The target is a DUF3307 domain-containing protein.

Target sequence: MFAEIAFLLYVGHLLADYPFQTDHQAAHKAKCGRQGWTANVTHAATHLLTCGAMLTLGTVLLGWHLPLLPTAGALLWIGVTHGFIDRRWPIAAWMRIARQQGWAAHGGAAHVDQTAHVLALTLAALFLAA

Its site is a largely hydrophobic, helical surface with some polar residues and short loops. A 71-residue minibinder lies against it with two helices.

Starting binder: SKEALLKIMLPLMAYLQPSMPKHVAKVAKAAEEDEDMDEDEKKEKVENAKQMAQQQMALMMFMFKMMLESQ

All structures and outcomes here come from prediction rather than measurement, so real binding may differ. Substitutions are always in the binder. Each mutant is built on and compared with the reference, the best design so far.

## Mutant 1

Problem: How would Leu16Ile with Ser19Ala change engagement with the target?

Solution: Predicted engagement is essentially unchanged. In the first helix, Ile16 keeps target Leu14 and Leu15 but releases Pro19, while Ala19 touches target Tyr18 as well as Pro19. The patch stays covered, which may explain the tie.

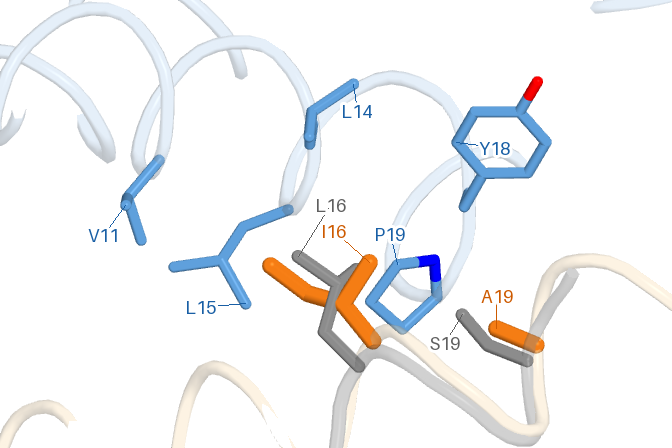
Leu16Ile and Ser19Ala near target Leu14, Leu15, Tyr18 and Pro19, with old side chains gray, new ones orange and target residues blue. Only one of the repeated predictions is pictured each time, with dashes for its possible hydrogen bonds; the text counts only contacts that most of the models share.

## Mutant 2

Problem: What consequence do Leu16Met and Lys26Ile have for binding?

Solution: Predicted binding becomes weaker. Met16 retains leucine's partners, but uncharged Ile26 cannot keep lysine's salt bridge to target Asp23. Binder Met20 also loses target Leu14. Either loss could contribute.

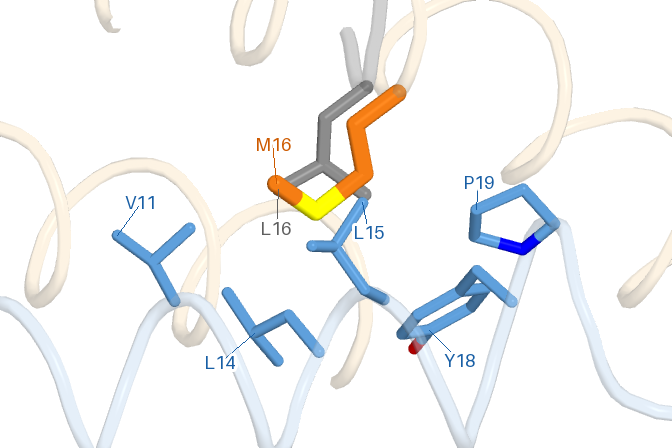
Leu16Met near target Leu14, Leu15 and Pro19.

## Mutant 3

Problem: Do Met20Ser and Gln51His hurt or help binding?

Solution: They are predicted to hurt. Met20 spans target Leu14 and Tyr18, whereas short, polar serine reaches only Tyr18. In the second helix, Gln51 merely grazes target His111, and His51 has no lasting partner. Lost hydrophobic packing is the likelier cause.

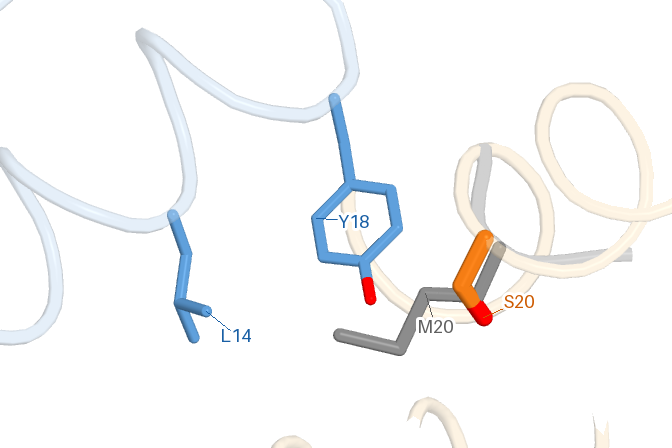
Met20Ser near target Leu14 and Tyr18.

## Mutant 4

Problem: Assume Met20Gln, Phe64Tyr and Ser70Asn are introduced. Is binding predicted to drop?

Solution: Yes, sharply. Glutamine is about as long as methionine yet also loses target Leu14, suggesting that position 20 needs nonpolar character. Tyr64 still meets target Phe7, though its hydroxyl may suit that greasy surface poorly. Asn70 loses serine's faint contact with target Ala3 and Glu4.

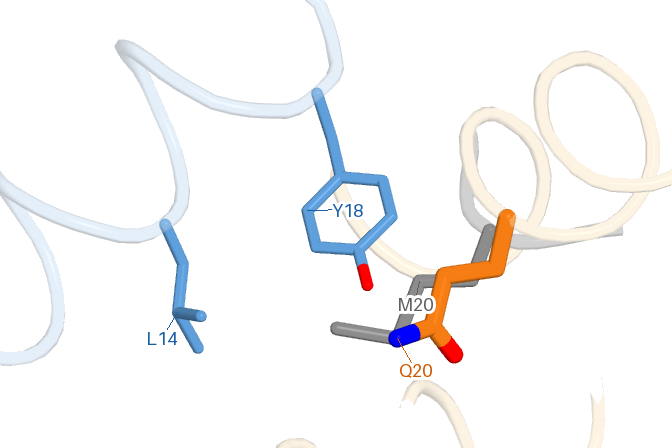
Met20Gln near target Leu14 and Tyr18.

## Mutant 5

Problem: Are Ser1Asp, Gln55Lys and Ser70Leu harmful or helpful to the complex?

Solution: Harmful, by prediction. Asp1 preserves the backbone hydrogen bond to target Leu61, and Leu70 only brushes target Ala3. Lys55 rests against target His111 without glutamine's hydrogen bond. That loss or the new charges might matter, but none is tested alone.

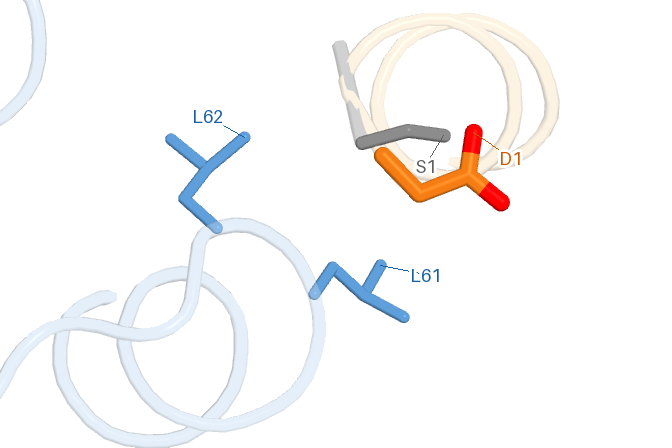
Ser1Asp near target Leu61 and Leu62.

## Mutant 6

Problem: How would Leu16Ala with Gln71Ile change engagement?

Solution: Predicted engagement weakens greatly. Leucine fills the space among target Leu14, Leu15 and Pro19, while alanine scarcely reaches Leu15, probably leaving a hollow. Terminal Ile71 gains target Glu4 and Leu62, but binder Lys2 loses its salt bridge to that glutamate.

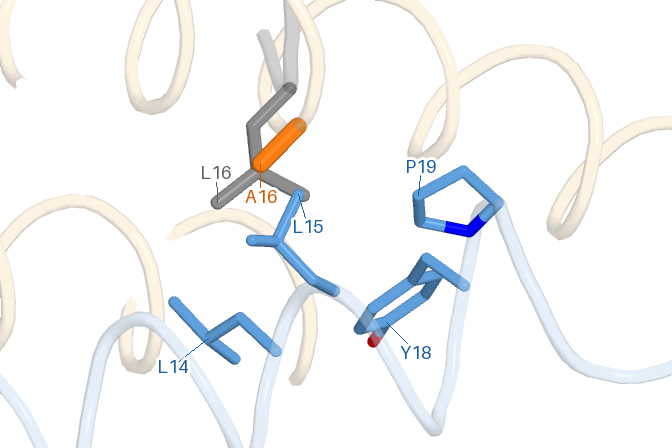
Leu16Ala near target Leu14, Leu15 and Pro19.

## Mutant 7

Problem: What consequence do Pro18Lys and Gln71Asn have for binding?

Solution: Predicted binding becomes stronger. Neither position holds a steady target contact before or after, so contacts offer no explanation. Proline lacks the backbone NH that helices use for hydrogen bonding, and replacing it may steady the first helix. Both substitutions carry forward into the new reference.

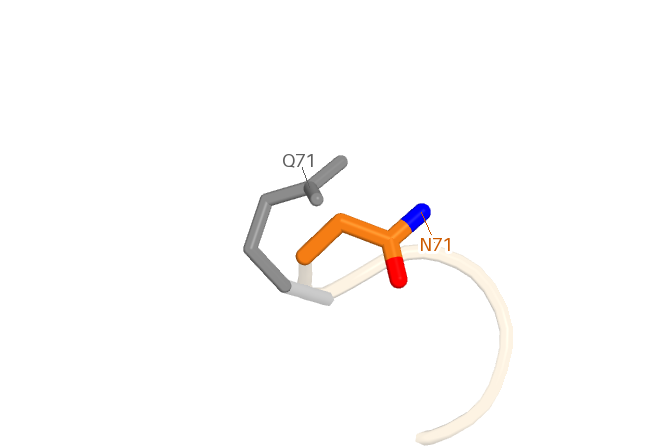
Gln71Asn, with no target residue close enough to be drawn.

## Mutant 8

Problem: Do Leu16Ile and Ala30Gln hurt or help?

Solution: Neither, the prediction says. Ile16 again holds target Leu14 and Leu15 without Pro19, apparently enough hydrophobic bulk for this spot. Position 30 stays clear of the target.

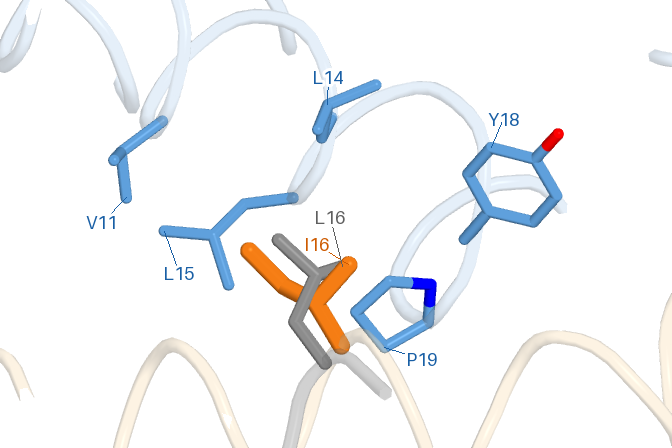
Leu16Ile near target Leu14, Leu15 and Pro19.

## Mutant 9

Problem: With Leu12Ile and Gln17Glu, is binding predicted to drop?

Solution: No, it is predicted to stay level. Ile12 keeps target Leu15 but gives up Met54, a contact that seems dispensable. Position 17 lies outside the interface with either side chain.

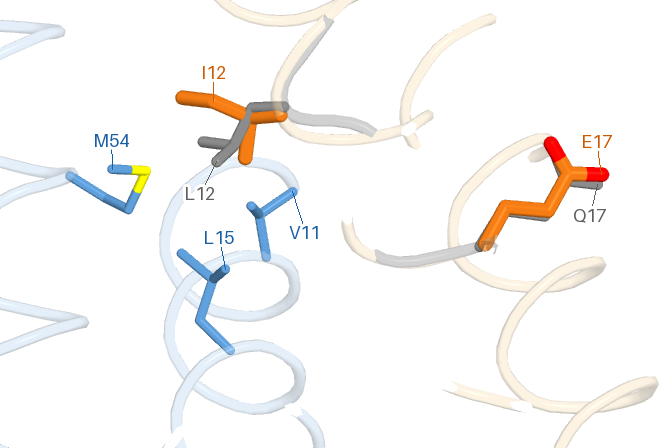
Leu12Ile and Gln17Glu, with target Val11, Leu15 and Met54.

## Mutant 10

Problem: Are Ala30Gln and Ala53Met harmful or helpful?

Solution: Roughly neutral in the prediction. Gln30 finds no partner, and Met53 only skims target Tyr18, as alanine does. The extra bulk seems to find nothing to fill.

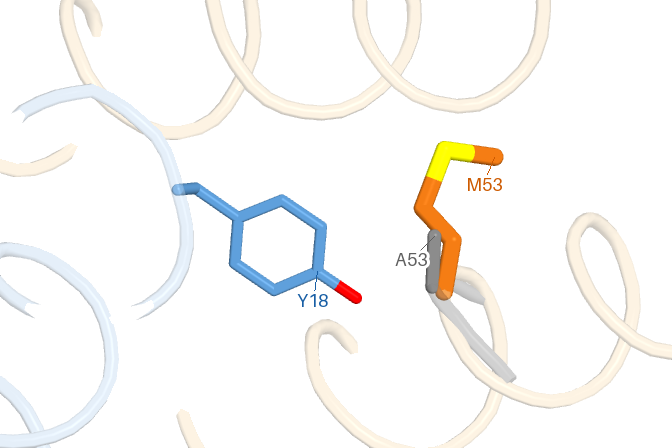
Ala53Met near target Tyr18.

## Mutant 11

Problem: How would Gln55Met with Met67Phe change engagement?

Solution: Predicted engagement stays about the same. Met55 replaces the hydrogen bond to target His111 with packing, so that bond appears inessential and may not explain mutant 5. Phe67, late in the second helix, keeps target Glu4 and Phe7 but loses Ala3.

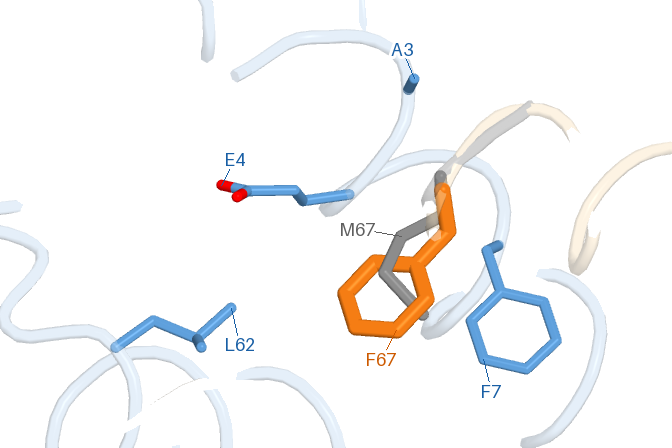
Met67Phe near target Ala3, Glu4 and Phe7.

## Mutant 12

Problem: What consequence do Glu44Gln, Met52Asp and Leu59Gly have?

Solution: Predicted binding becomes much weaker. Gln44 loses glutamate's hydrogen bond to target His106. Met52 lies across target Ala110, His111 and Gln114, where short, charged aspartate makes only glancing contact. Gly59 nearly abandons target Tyr10, and glycine tends to destabilize helices. The damage is plausibly shared along the second helix.

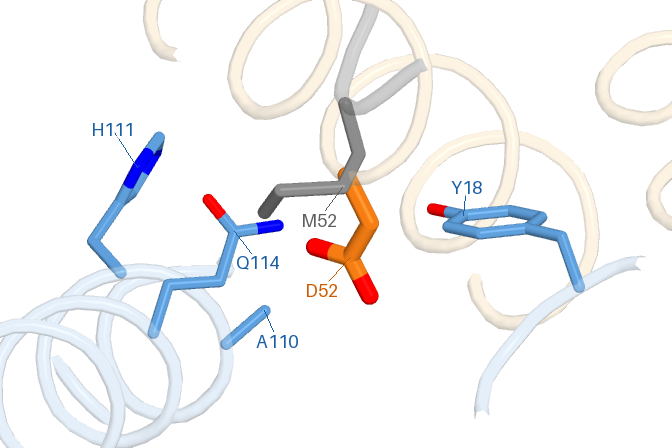
Met52Asp near target Ala110, His111 and Gln114.

## Mutant 13

Problem: Do Leu16Ile, Pro21Lys and Glu32Ala hurt or help?

Solution: They are predicted to help. Ile16 keeps target Leu14 and Leu15 and drops Pro19, as in its earlier neutral appearances. Positions 21 and 32 stay off the target, yet binder Leu12, Ser19 and Leu59 gain target Val11, Tyr18 and Val118, respectively. Removing another helical proline, or adding helix-friendly alanine, may seat the binder better. All three substitutions join the reference.

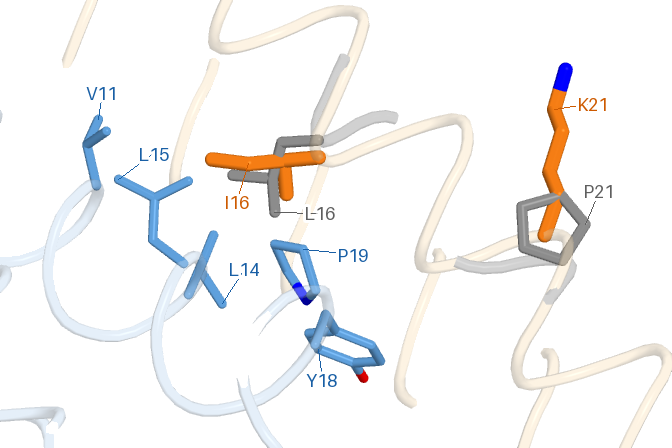
Leu16Ile and Pro21Lys, with target Val11, Leu14, Leu15, Tyr18 and Pro19.

## Mutant 14

Problem: Given Ala4Lys, Ser19Gln and Leu59Phe, is binding predicted to drop?

Solution: No, it should stay level. Lys4 loosens alanine's contact with target Leu61, and Gln19 keeps target Pro19 but not Tyr18. Phe59 covers target Tyr10 and Val118 as leucine does, so a ring seems to fit without adding much.

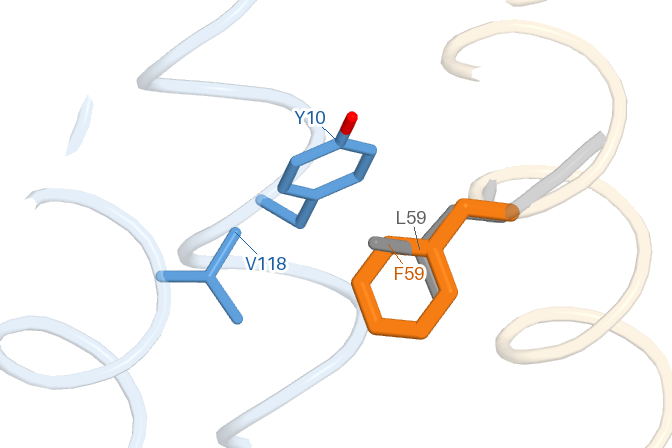
Leu59Phe near target Tyr10 and Val118.

## Mutant 15

Problem: Are Ala4Phe, Met52Phe and Met60Phe harmful or helpful?

Solution: Neither, as modelled. Phe4 and Phe52 keep their predecessors' partners, while Phe60 adds target Phe7 to Tyr10, Val11 and Leu14. Meanwhile, binder Met9 and Leu12 lose target Met54, and binder Met13 loses target Phe7. Gains and losses may cancel.

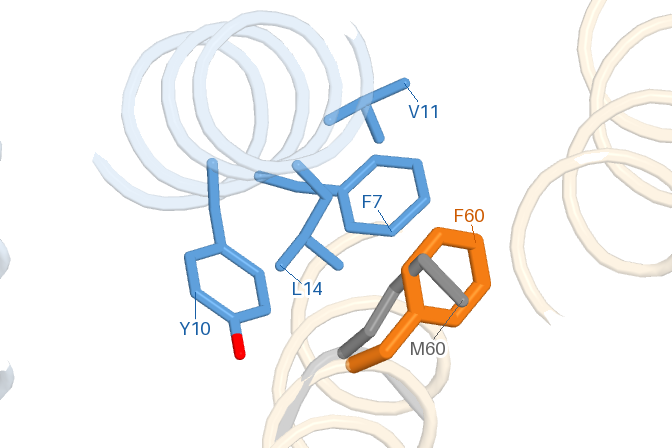
Met60Phe near target Phe7, Tyr10, Val11 and Leu14.

## Mutant 16

Problem: How would Gln17Glu, Gln54Glu and Leu59Gln change engagement?

Solution: Predicted engagement is about unchanged. Positions 17 and 54 remain outside the interface. Gln59 loses target Val118 but still lies against Tyr10, suggesting that reaching this ring matters more than being strictly nonpolar.

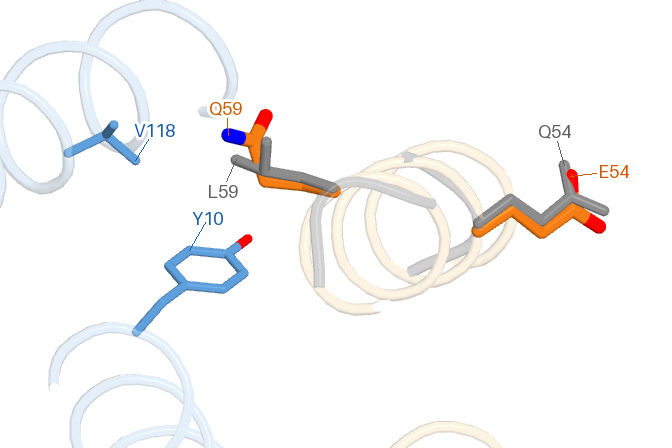
Leu59Gln and Gln54Glu, with target Tyr10 and Val118.

## Mutant 17

Problem: What consequence do Met52Gln, Gln55His and Gln56Trp have?

Solution: Predicted binding becomes weaker. Trp56 spreads over target Tyr10, His13, Leu14, Gln114, Val118 and Leu121, but forfeits glutamine's hydrogen bonds to Tyr18 and Gln114. Gln52 gains hydrogen bonds to target Ala110 and Gln114 yet leaves His111, to which His55 no longer bonds. Binder Glu44 and Asn48 also lose their bonds to target His106. Broader contact apparently fails to repay the disrupted polar network.

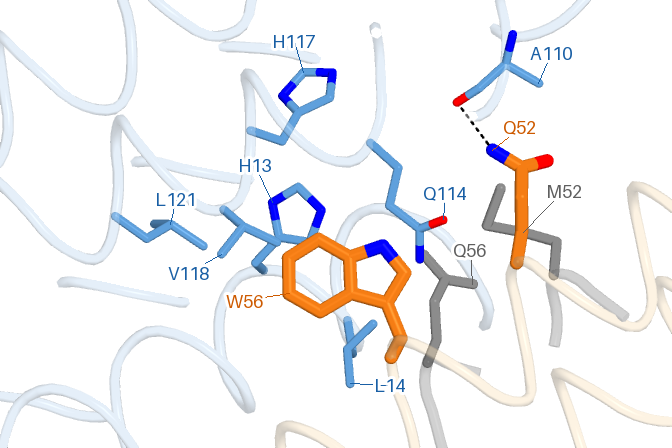
Gln56Trp and Met52Gln near target His13, Leu14, Ala110, Gln114, Val118 and Leu121.

## Mutant 18

Problem: Do Ser19Ala and Asp40Glu hurt or help?

Solution: Neither is the predicted answer. Ala19 meets target Tyr18 and Pro19 just as serine does, so the hydroxyl seems unnecessary. Position 40 has no steady target partner either way.

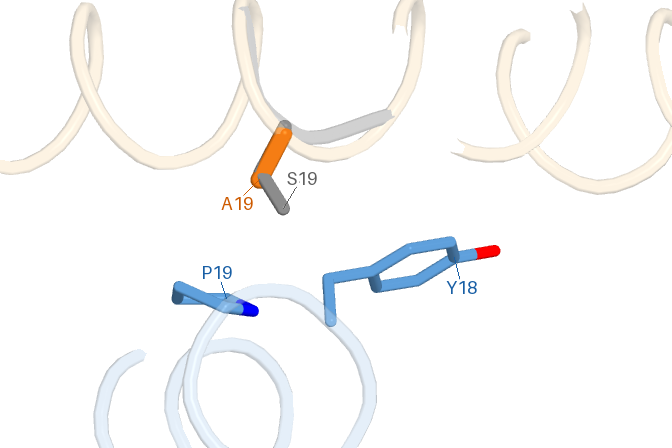
Ser19Ala near target Tyr18 and Pro19.

## The final design

The best design is mutant 13, carrying Leu16Ile, Pro18Lys, Pro21Lys, Glu32Ala and Gln71Asn. It is predicted to bind better than the start, with a confidently modelled interface.

Final binder: SKEALLKIMLPLMAYIQKSMKKHVAKVAKAAAEDEDMDEDEKKEKVENAKQMAQQQMALMMFMFKMMLESN

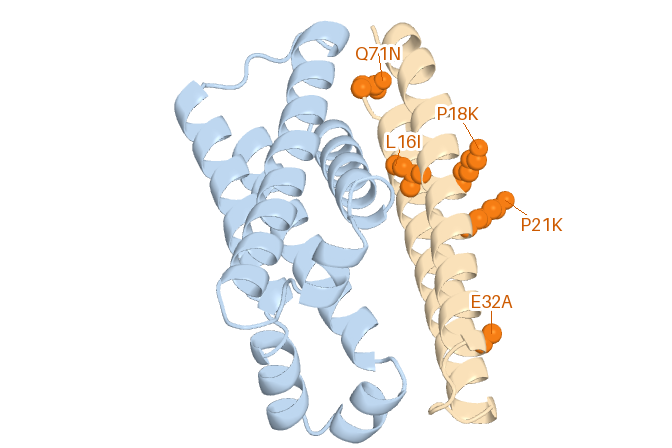
The final complex, with the target pale blue, the binder pale orange and side chains that differ from the start as orange spheres.

## What the target wants

The predictions favor a broad hydrophobic face. On the binder's first helix, that means leucine or isoleucine at 12 and 16 and methionine at 20, covering target Leu14, Leu15 and Tyr18. On the second, it means methionine or phenylalanine at 52, 60 and 67, and a side chain at 59 that reaches target Tyr10. Binder Leu5, Met9 and Met63 also pack into the site but are never varied.

Polar partners accompany this face in the best design: binder Lys2 with target Glu4, Lys26 with target Asp23, Glu44 and Asn48 with target His106, and Gln56 with target Tyr18 and Gln114. Both predicted gains include replacing a proline in the first helix, away from the interface.

The predictions disfavor mutants with alanine at 16, polar residues at 20 or 52, isoleucine at 26, tryptophan at 56 or glycine at 59. Because substitutions always come in groups, each individual preference remains an inference.